# Shaping a minibinder for a bacterial cadherin domain-containing protein

A lone tyrosine sits beside a cluster of histidines at this binding site on a cadherin domain-containing protein from a Xanthomonadales bacterium. The rest of the site is a largely polar surface of strands and loops.

The target sequence is: MPTIQYQLSESKGGLQSNPESAVATQSNTTLEFTLVGSAATDYRITGYNSTDRKNQLGAPTISSDGITMTINDVNSQSETININVDVEHRKHSTKHQVDPQVQNMPPD

The starting minibinder, with two helices, is: DEELEELREFYEEYMESFRRKYRRYMRRAAQYMRQLMPYIRMMMQGPGLSPQEMRQFMMSLQNFRENVQQFREMMRQQREARRQFEELFRQQ

Predicted starting complex, target first:
Amino acid sequence: MPTIQYQLSESKGGLQSNPESAVATQSNTTLEFTLVGSAATDYRITGYNSTDRKNQLGAPTISSDGITMTINDVNSQSETININVDVEHRKHSTKHQVDPQVQNMPPD
Amino acid sequence: DEELEELREFYEEYMESFRRKYRRYMRRAAQYMRQLMPYIRMMMQGPGLSPQEMRQFMMSLQNFRENVQQFREMMRQQREARRQFEELFRQQ
Repeated sequence: MPTIQYQLSESKGGLQSNPESAVATQSNTTLEFTLVGSAATDYRITGYNSTDRKNQLGAPTISSDGITMTINDVNSQSETININVDVEHRKHSTKHQVDPQVQNMPPD
Repeated sequence: DEELEELREFYEEYMESFRRKYRRYMRRAAQYMRQLMPYIRMMMQGPGLSPQEMRQFMMSLQNFRENVQQFREMMRQQREARRQFEELFRQQ
């Protein structure tokens, strides 16, 4: 199964994603979001919502330590999807978001 | 005290992160508008759009509309962040 990896890192009081946008070209692509560096220490992933209007993204699977989330992307139809990843600051319990993107380009 | 000052710095940096998101959404809006303008000119001045050009125009238009929705969501998130930190400051 193909996997697209997004690294979520700390940037001056917030989180950023690398890449900010990626292209999915294969059916049933796994989207993997990982808190890296200080972000893994300071935050945990709690879920996501998205602009998916074609039922292409599935339910999240979040690791027990909250550092990794995976989502299945069926990628059956062309669509640009904004993914709003929800995180919680471990010390302050404040809620934060990072919003990477996937561009679905299914095979012919 | 030092904990309160640390919390203020965190808050200020977190609020600044919304400015970075704002710039990103504006950059995307400009990109989508640049993609739309040639099609708009072709429709207004002739010769119109081919089926392939119409599909590209509609995709760009949808991307632009979703970018506006994401901007509105960012504004909602910013308001909620202010509320959360106000409560946190009261607990100090």

Every structure and outcome here is computed, and none comes from a binding measurement. Each candidate makes one or more swaps in the binder's parent sequence, meaning the best design so far, and is compared with it.

## Y14Q

Does Y14Q disrupt the binder's association with the target?

No, predicted association is promoted. On helix 1, Tyr14 rests against the target's Gly13 and His96, hydrogen-bonding to His96 and the Lys95 backbone. Gln14 keeps the His96 interactions, gives up the others and gains a hydrogen bond to target Tyr43. A slim amide that both donates and accepts hydrogen bonds probably suits this polar spot better than a ring. Y14Q joins the parent sequence.

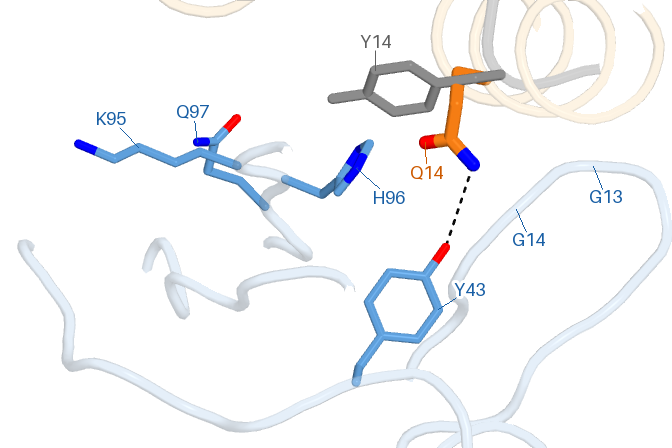
Y14Q, with the old side chain gray, the new one orange and target residues including Tyr43, Lys95 and His96 blue. Here and below, any dashes link polar atoms that lie close in one sampled model; the text goes by what most predictions agree on, which may be fewer bonds.

## M59L

What verdict would you give M59L for binding the target?

Unfavourable; predicted binding goes down, and the swap is dropped. Met59 on helix 2 just brushes target Ser78, while leucine makes no lasting contact. So faint an interaction hardly explains the loss.

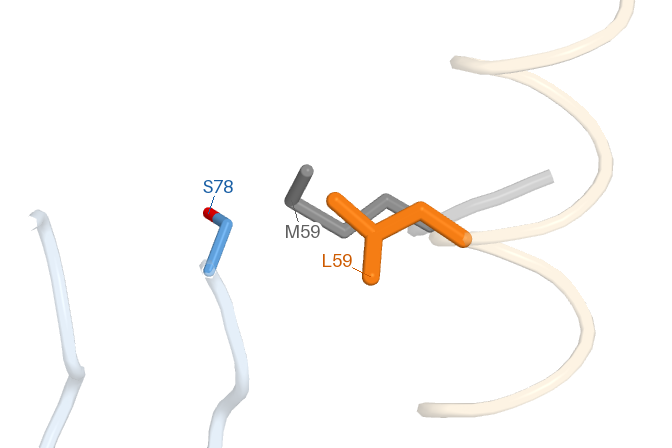
M59L beside target Ser78.

## K21Q

Is K21Q tolerated without loss of affinity?

No, predicted affinity falls steeply. Lys21 on helix 1 hydrogen-bonds to the target's Gln97 backbone and lies against its Asp99. The candidate cannot be placed reliably, but a shorter, neutral side chain plausibly sacrifices both reach and attraction to that aspartate. Lys21 stays.

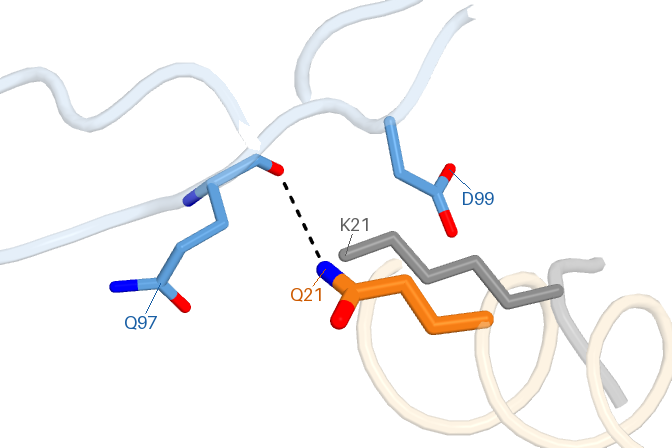
K21Q with target Gln97 and Asp99.

## Q14H, E16K, E66S and L88E

If we swap in Q14H, E16K, E66S and L88E, does the binder hold onto the target any differently?

Yes, it is predicted to lose much of its hold. In the parent sequence, Gln14 bonds to target Tyr43 and His96, Glu16 touches target Gly13, Glu66 lies near target Glu79, and Leu88 meets target Thr94. The new contacts are uncertain, and no single swap can be blamed. All are discarded.

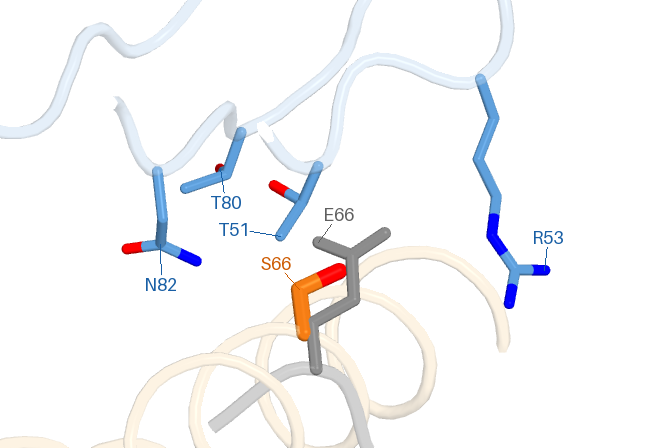
E66S, overlaid on the earlier pose, near target Thr51, Arg53 and Asn82.

## E13G

Does E13G disrupt association with the target?

Yes, modelled association is severely disrupted, so the parent sequence stands. Glu13 on helix 1 leans on target Lys12, although it also sits near the like-charged target Glu10. Glycine removes the side chain and tends to loosen helices. Either could matter in this sequence, but there is no dependable bound model to check.

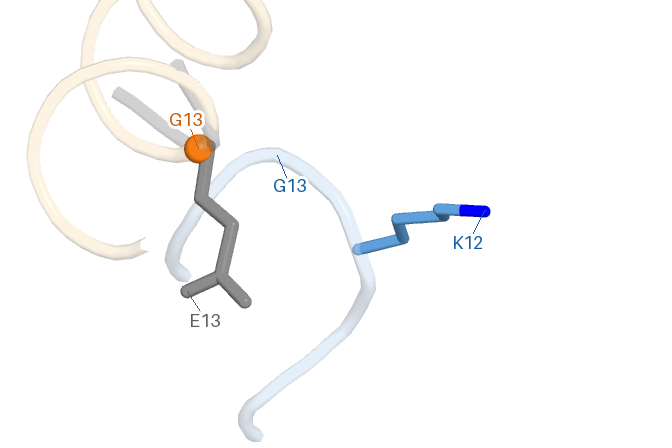
E13G beside target Lys12 and Gly13.

## Q84N

How would you judge Q84N for binding?

Very unfavourable; predicted binding drops sharply. Gln84 on helix 2 lies against target Thr94 and hydrogen-bonds to the target's Lys95 backbone. Asparagine offers the same amide one carbon shorter and may fail to reach, though its placement is uncertain. Gln84 is kept.

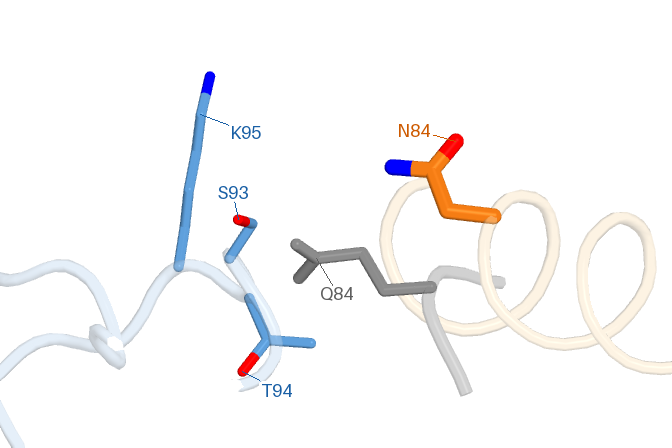
Q84N with target Ser93, Thr94 and Lys95.

## Q14K

Is Q14K tolerated without loss of affinity?

No, much of the predicted affinity is lost, and no clear binding arrangement emerges. Lysine brings a positive charge and cannot accept hydrogen bonds, so it probably cannot reproduce the fit of binder Gln14 with target Tyr43 and His96. Glutamine remains.

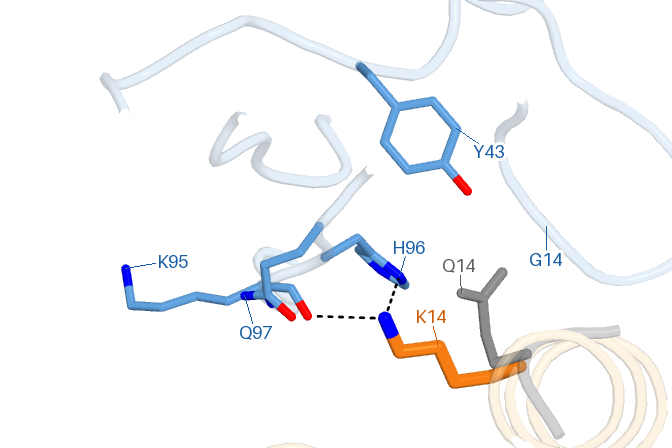
Q14K near target Tyr43 and His96.

## F10L, E16A, P38R and E86Q

With F10L, E16A, P38R and E86Q, does the binder hold on any differently?

Not really; its predicted hold is about the same, and the parent sequence is retained. On helix 1, Leu10 nestles against the target's His89, His92 and His96 as Phe10 does, suggesting that a ring is not essential. Ala16 preserves the contact with target Gly13. Binder positions 38 and 86 make no lasting contact before or after.

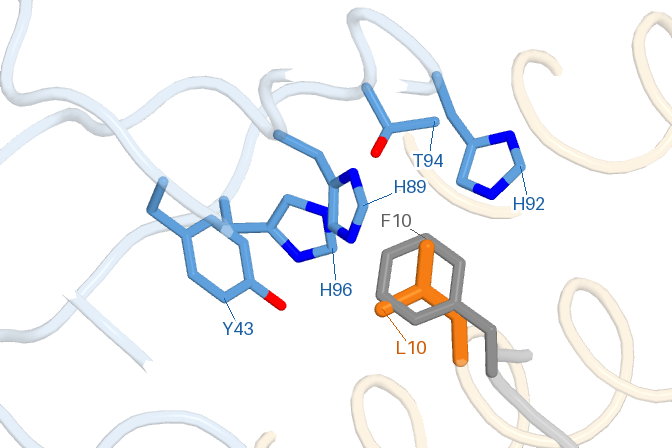
F10L among target His89, His92 and His96.

## L7V, S17M, E66R and Q69E

Do L7V, S17M, E66R and Q69E disrupt association?

Yes, computed association is badly disrupted, and the set is rejected. Binder Ser17 shares a backbone hydrogen bond with target Gly13, a close approach that methionine might crowd. Binder Leu7 and Gln69 only graze target His92 and Arg53, respectively. Arg66 would remove a like-charge pairing with target Glu79 but might repel target Arg53. Without a trustworthy pose, the cause stays open.

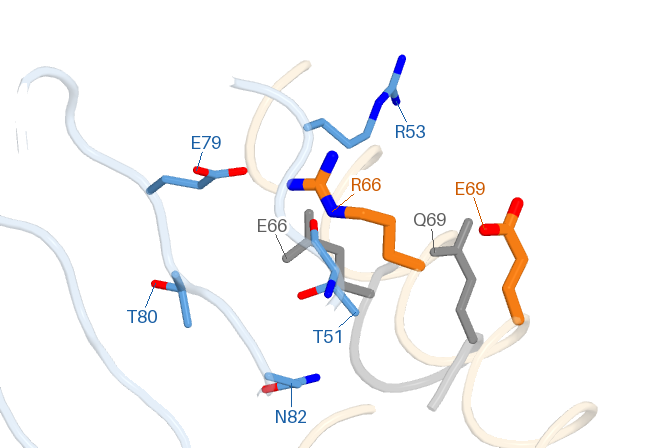
E66R and Q69E near target Arg53, Glu79 and Asn82.

## F10E, Y25S, Q77M and Q84E

What verdict would you give F10E, Y25S, Q77M and Q84E?

Strongly unfavourable; predicted binding plunges, and none is adopted. Each swap alters a contact: Phe10 with the target histidines, Tyr25 with target Asp99, Gln77 with target Gln97, and Gln84 with the target's Lys95 backbone. Glutamate is poor at hydrophobic packing and cannot donate a hydrogen bond. Both may contribute, but the bound geometry is unresolved.

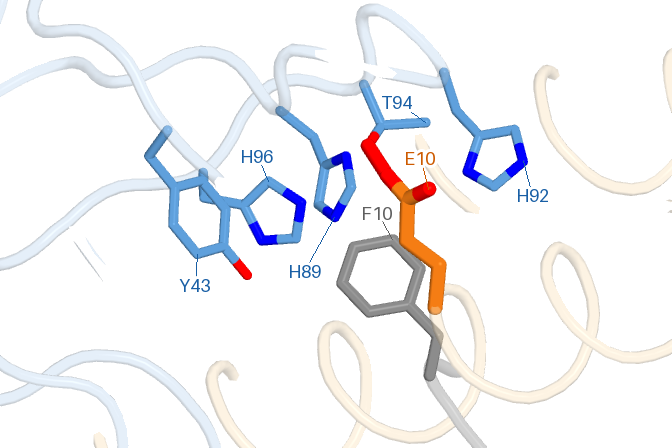
F10E with target His89, His92 and His96.

## L61K

Can the binder take L61K without losing affinity?

No, a large loss is predicted, with no settled pose. Leu61 on helix 2 has no regular target partner, so contacts do not explain this. A charge here might disturb the binder's own packing. Leucine stays.

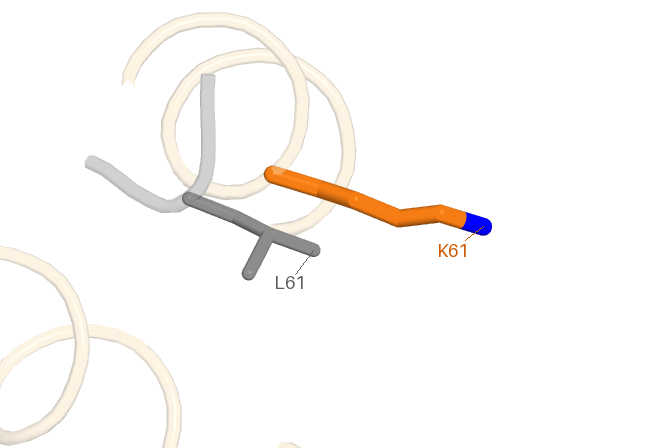
L61K, with no target residue close enough to draw.

## E13G, Q14N, K21Q and Q62D

If we swap in E13G, Q14N, K21Q and Q62D, does the binder's hold change?

Yes, its modelled hold is far weaker, and the candidate is set aside. E13G and K21Q each harm this parent sequence alone. Q14N also shortens the side chain reaching target Tyr43 and His96, while binder Gln62 has only a glancing contact with target Arg53 to lose. The new contacts cannot be assigned reliably.

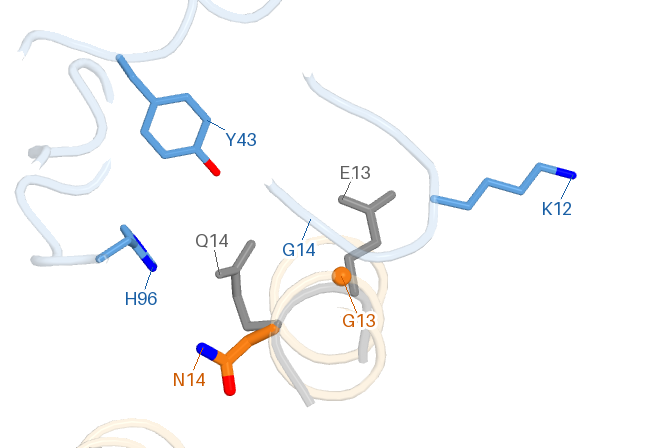
E13G and Q14N, overlaid on the earlier pose, near target Lys12, Tyr43 and His96.

## E66Q

Does E66Q disrupt the binder's association with the target?

No, association is predicted to improve. Glu66 on helix 2 puts a negative charge near target Glu79. Gln66 instead settles against target Thr51 and hydrogen-bonds to it and to target Asn82. The similarly sized amide seems to trade repulsion for polar pairing. Binder Arg20 also gains a hydrogen bond to target Gln16. E66Q is carried forward.

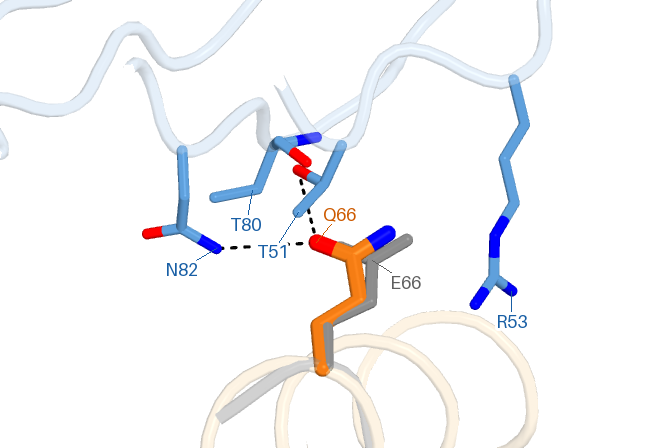
E66Q with target Thr51 and Asn82.

## N67E

How would you rate N67E for binding?

Unfavourable; computed binding declines, so Asn67 stays. This helix 2 asparagine has no stable target contact, whereas glutamate hydrogen-bonds to target Asn82. However, binder Gln70 loses its packing against target Thr51, and binder Arg20 its bond to target Gln16. Those losses may outweigh the new bond.

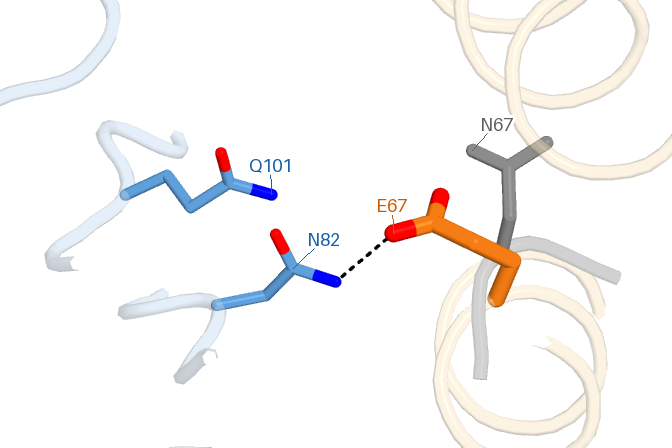
N67E near target Asn82 and Gln101.

## E16S, N63S, Q70F and Q84E

Are E16S, N63S, Q70F and Q84E tolerated without loss of affinity?

No, expected affinity falls a long way, and all are dropped. In the parent sequence, Glu16 touches target Gly13, Asn63 bonds to target Thr80, and Gln70 fits against target Thr51 and Asn82. Phenylalanine may be too bulky there, and Q84E again removes a hydrogen-bond donor. With the pose in doubt and the swaps combined, these remain possibilities.

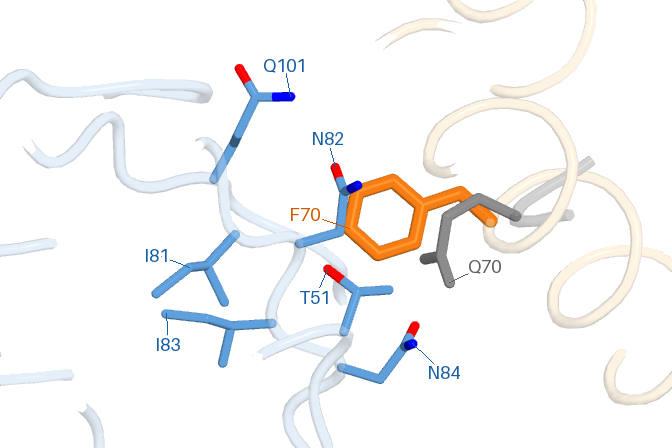
Q70F, overlaid on the earlier pose, near target Thr51, Asn82 and Asn84.

## E13W, R28Q, Q62T and Q70S

Does a binder carrying E13W, R28Q, Q62T and Q70S hold on any differently?

Yes, it loses much of its predicted grip and finds no convincing position. Tryptophan could crowd the target loop around Lys12, and serine may be too short to replace binder Gln70 against target Thr51 and Asn82. Binder Arg28 and Gln62 only skim the target. The parent sequence is unchanged.

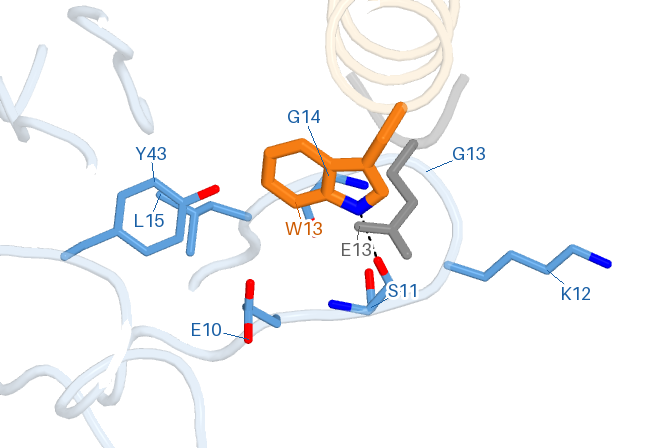
E13W beside target Glu10, Lys12 and Gly13.

## F10L, S60I, Q84R and F89R

Do F10L, S60I, Q84R and F89R disrupt association?

Yes, predicted association is greatly weakened, and the set is discarded. Binder Leu10 still meets the target histidines, and positions 60 and 89 stay out of steady contact. Arg84 loses glutamine's bond to the target's Lys95 backbone and scarcely reaches its Thr94. Given the Q84N result, Q84R is a likely contributor, though it is not isolated.

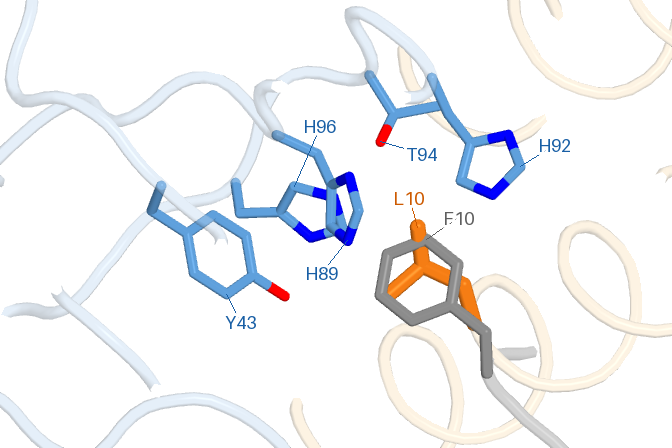
F10L with target His89, His92, Thr94 and His96.

## E13G, G48Q, E73H and Q77M

What verdict would you give E13G, G48Q, E73H and Q77M?

Favourable; predicted binding goes up, and all four enter the parent sequence. On helix 2, His73 hydrogen-bonds to target Gln97 where Glu73 has no steady partner, and Met77 takes over glutamine's packing against that same residue. Binder position 48, in the loop, stays off the interface. Binder Gly13 keeps only a faint touch with target Lys12, while binder Tyr25 and Leu88 gain packing on target Asp99 and His92, respectively.

No swap can take sole credit. The contacts do not explain why E13G, so harmful alone earlier, is accommodated here.

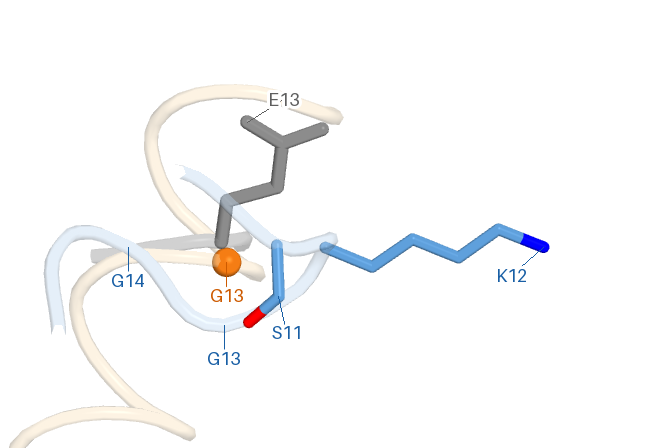
E13G beside target Ser11, Lys12, Gly13 and Gly14.

## M59L in the updated parent sequence

Is M59L now tolerated without loss of affinity?

Yes, predicted affinity is essentially unchanged, and Met59 is kept. Both side chains just brush target Ser78. The contrast with the earlier loss suggests that this swap's effect depends on the surrounding sequence.

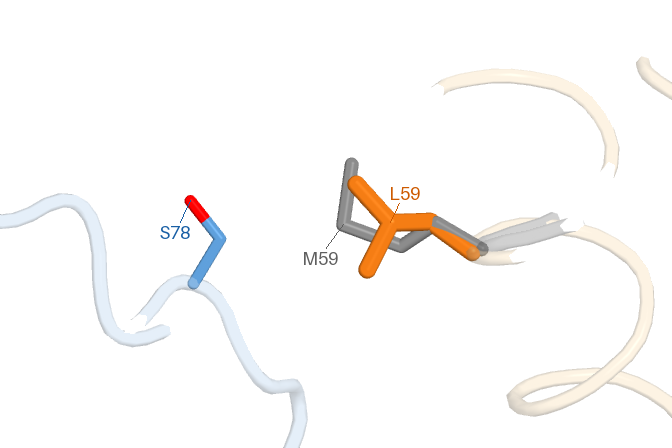
M59L next to target Ser78.

## What this target wants from a binder

The best design carries E13G, Y14Q, G48Q, E66Q, E73H and Q77M. It is predicted to bind far better than the start, with a confidently modelled interface.

Its sequence is: DEELEELREFYEGQMESFRRKYRRYMRRAAQYMRQLMPYIRMMMQGPQLSPQEMRQFMMSLQNFRQNVQQFRHMMRMQREARRQFEELFRQQ

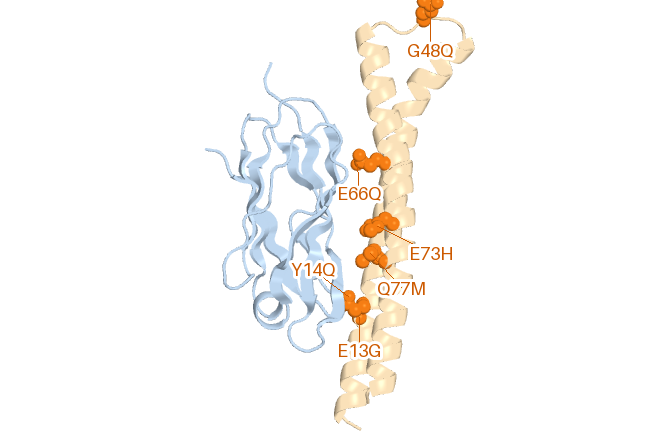
The final complex, with the target pale blue, the binder pale orange and side chains that differ from the start as orange spheres.

On helix 1, the predictions favour a hydrophobic residue at position 10 against the target histidines, glutamine at 14 for target Tyr43 and His96, and lysine at 21 for the target's Gln97 backbone. Binder Ser17 and Arg20 bond to the target's Gly13 backbone. Binder Arg24 forms salt bridges with target Glu20 and Asp99, and binder Tyr25 also bonds to that aspartate.

On helix 2, they favour neutral glutamines: at 66 and 70 for the target patch around Thr51, and at 84 for the target's Lys95 backbone. Binder Gln69 bonds to target Arg53, and binder Leu88 covers target His92 and Thr94. His73 and Met77 engage target Gln97, though their support comes only from a combined change.

The predictions argue against shortening binder position 21 or 84, placing lysine at 14 or 61, and putting glutamate at 66 or 67. Glycine at 13 deserves caution outside the combination in which it is retained.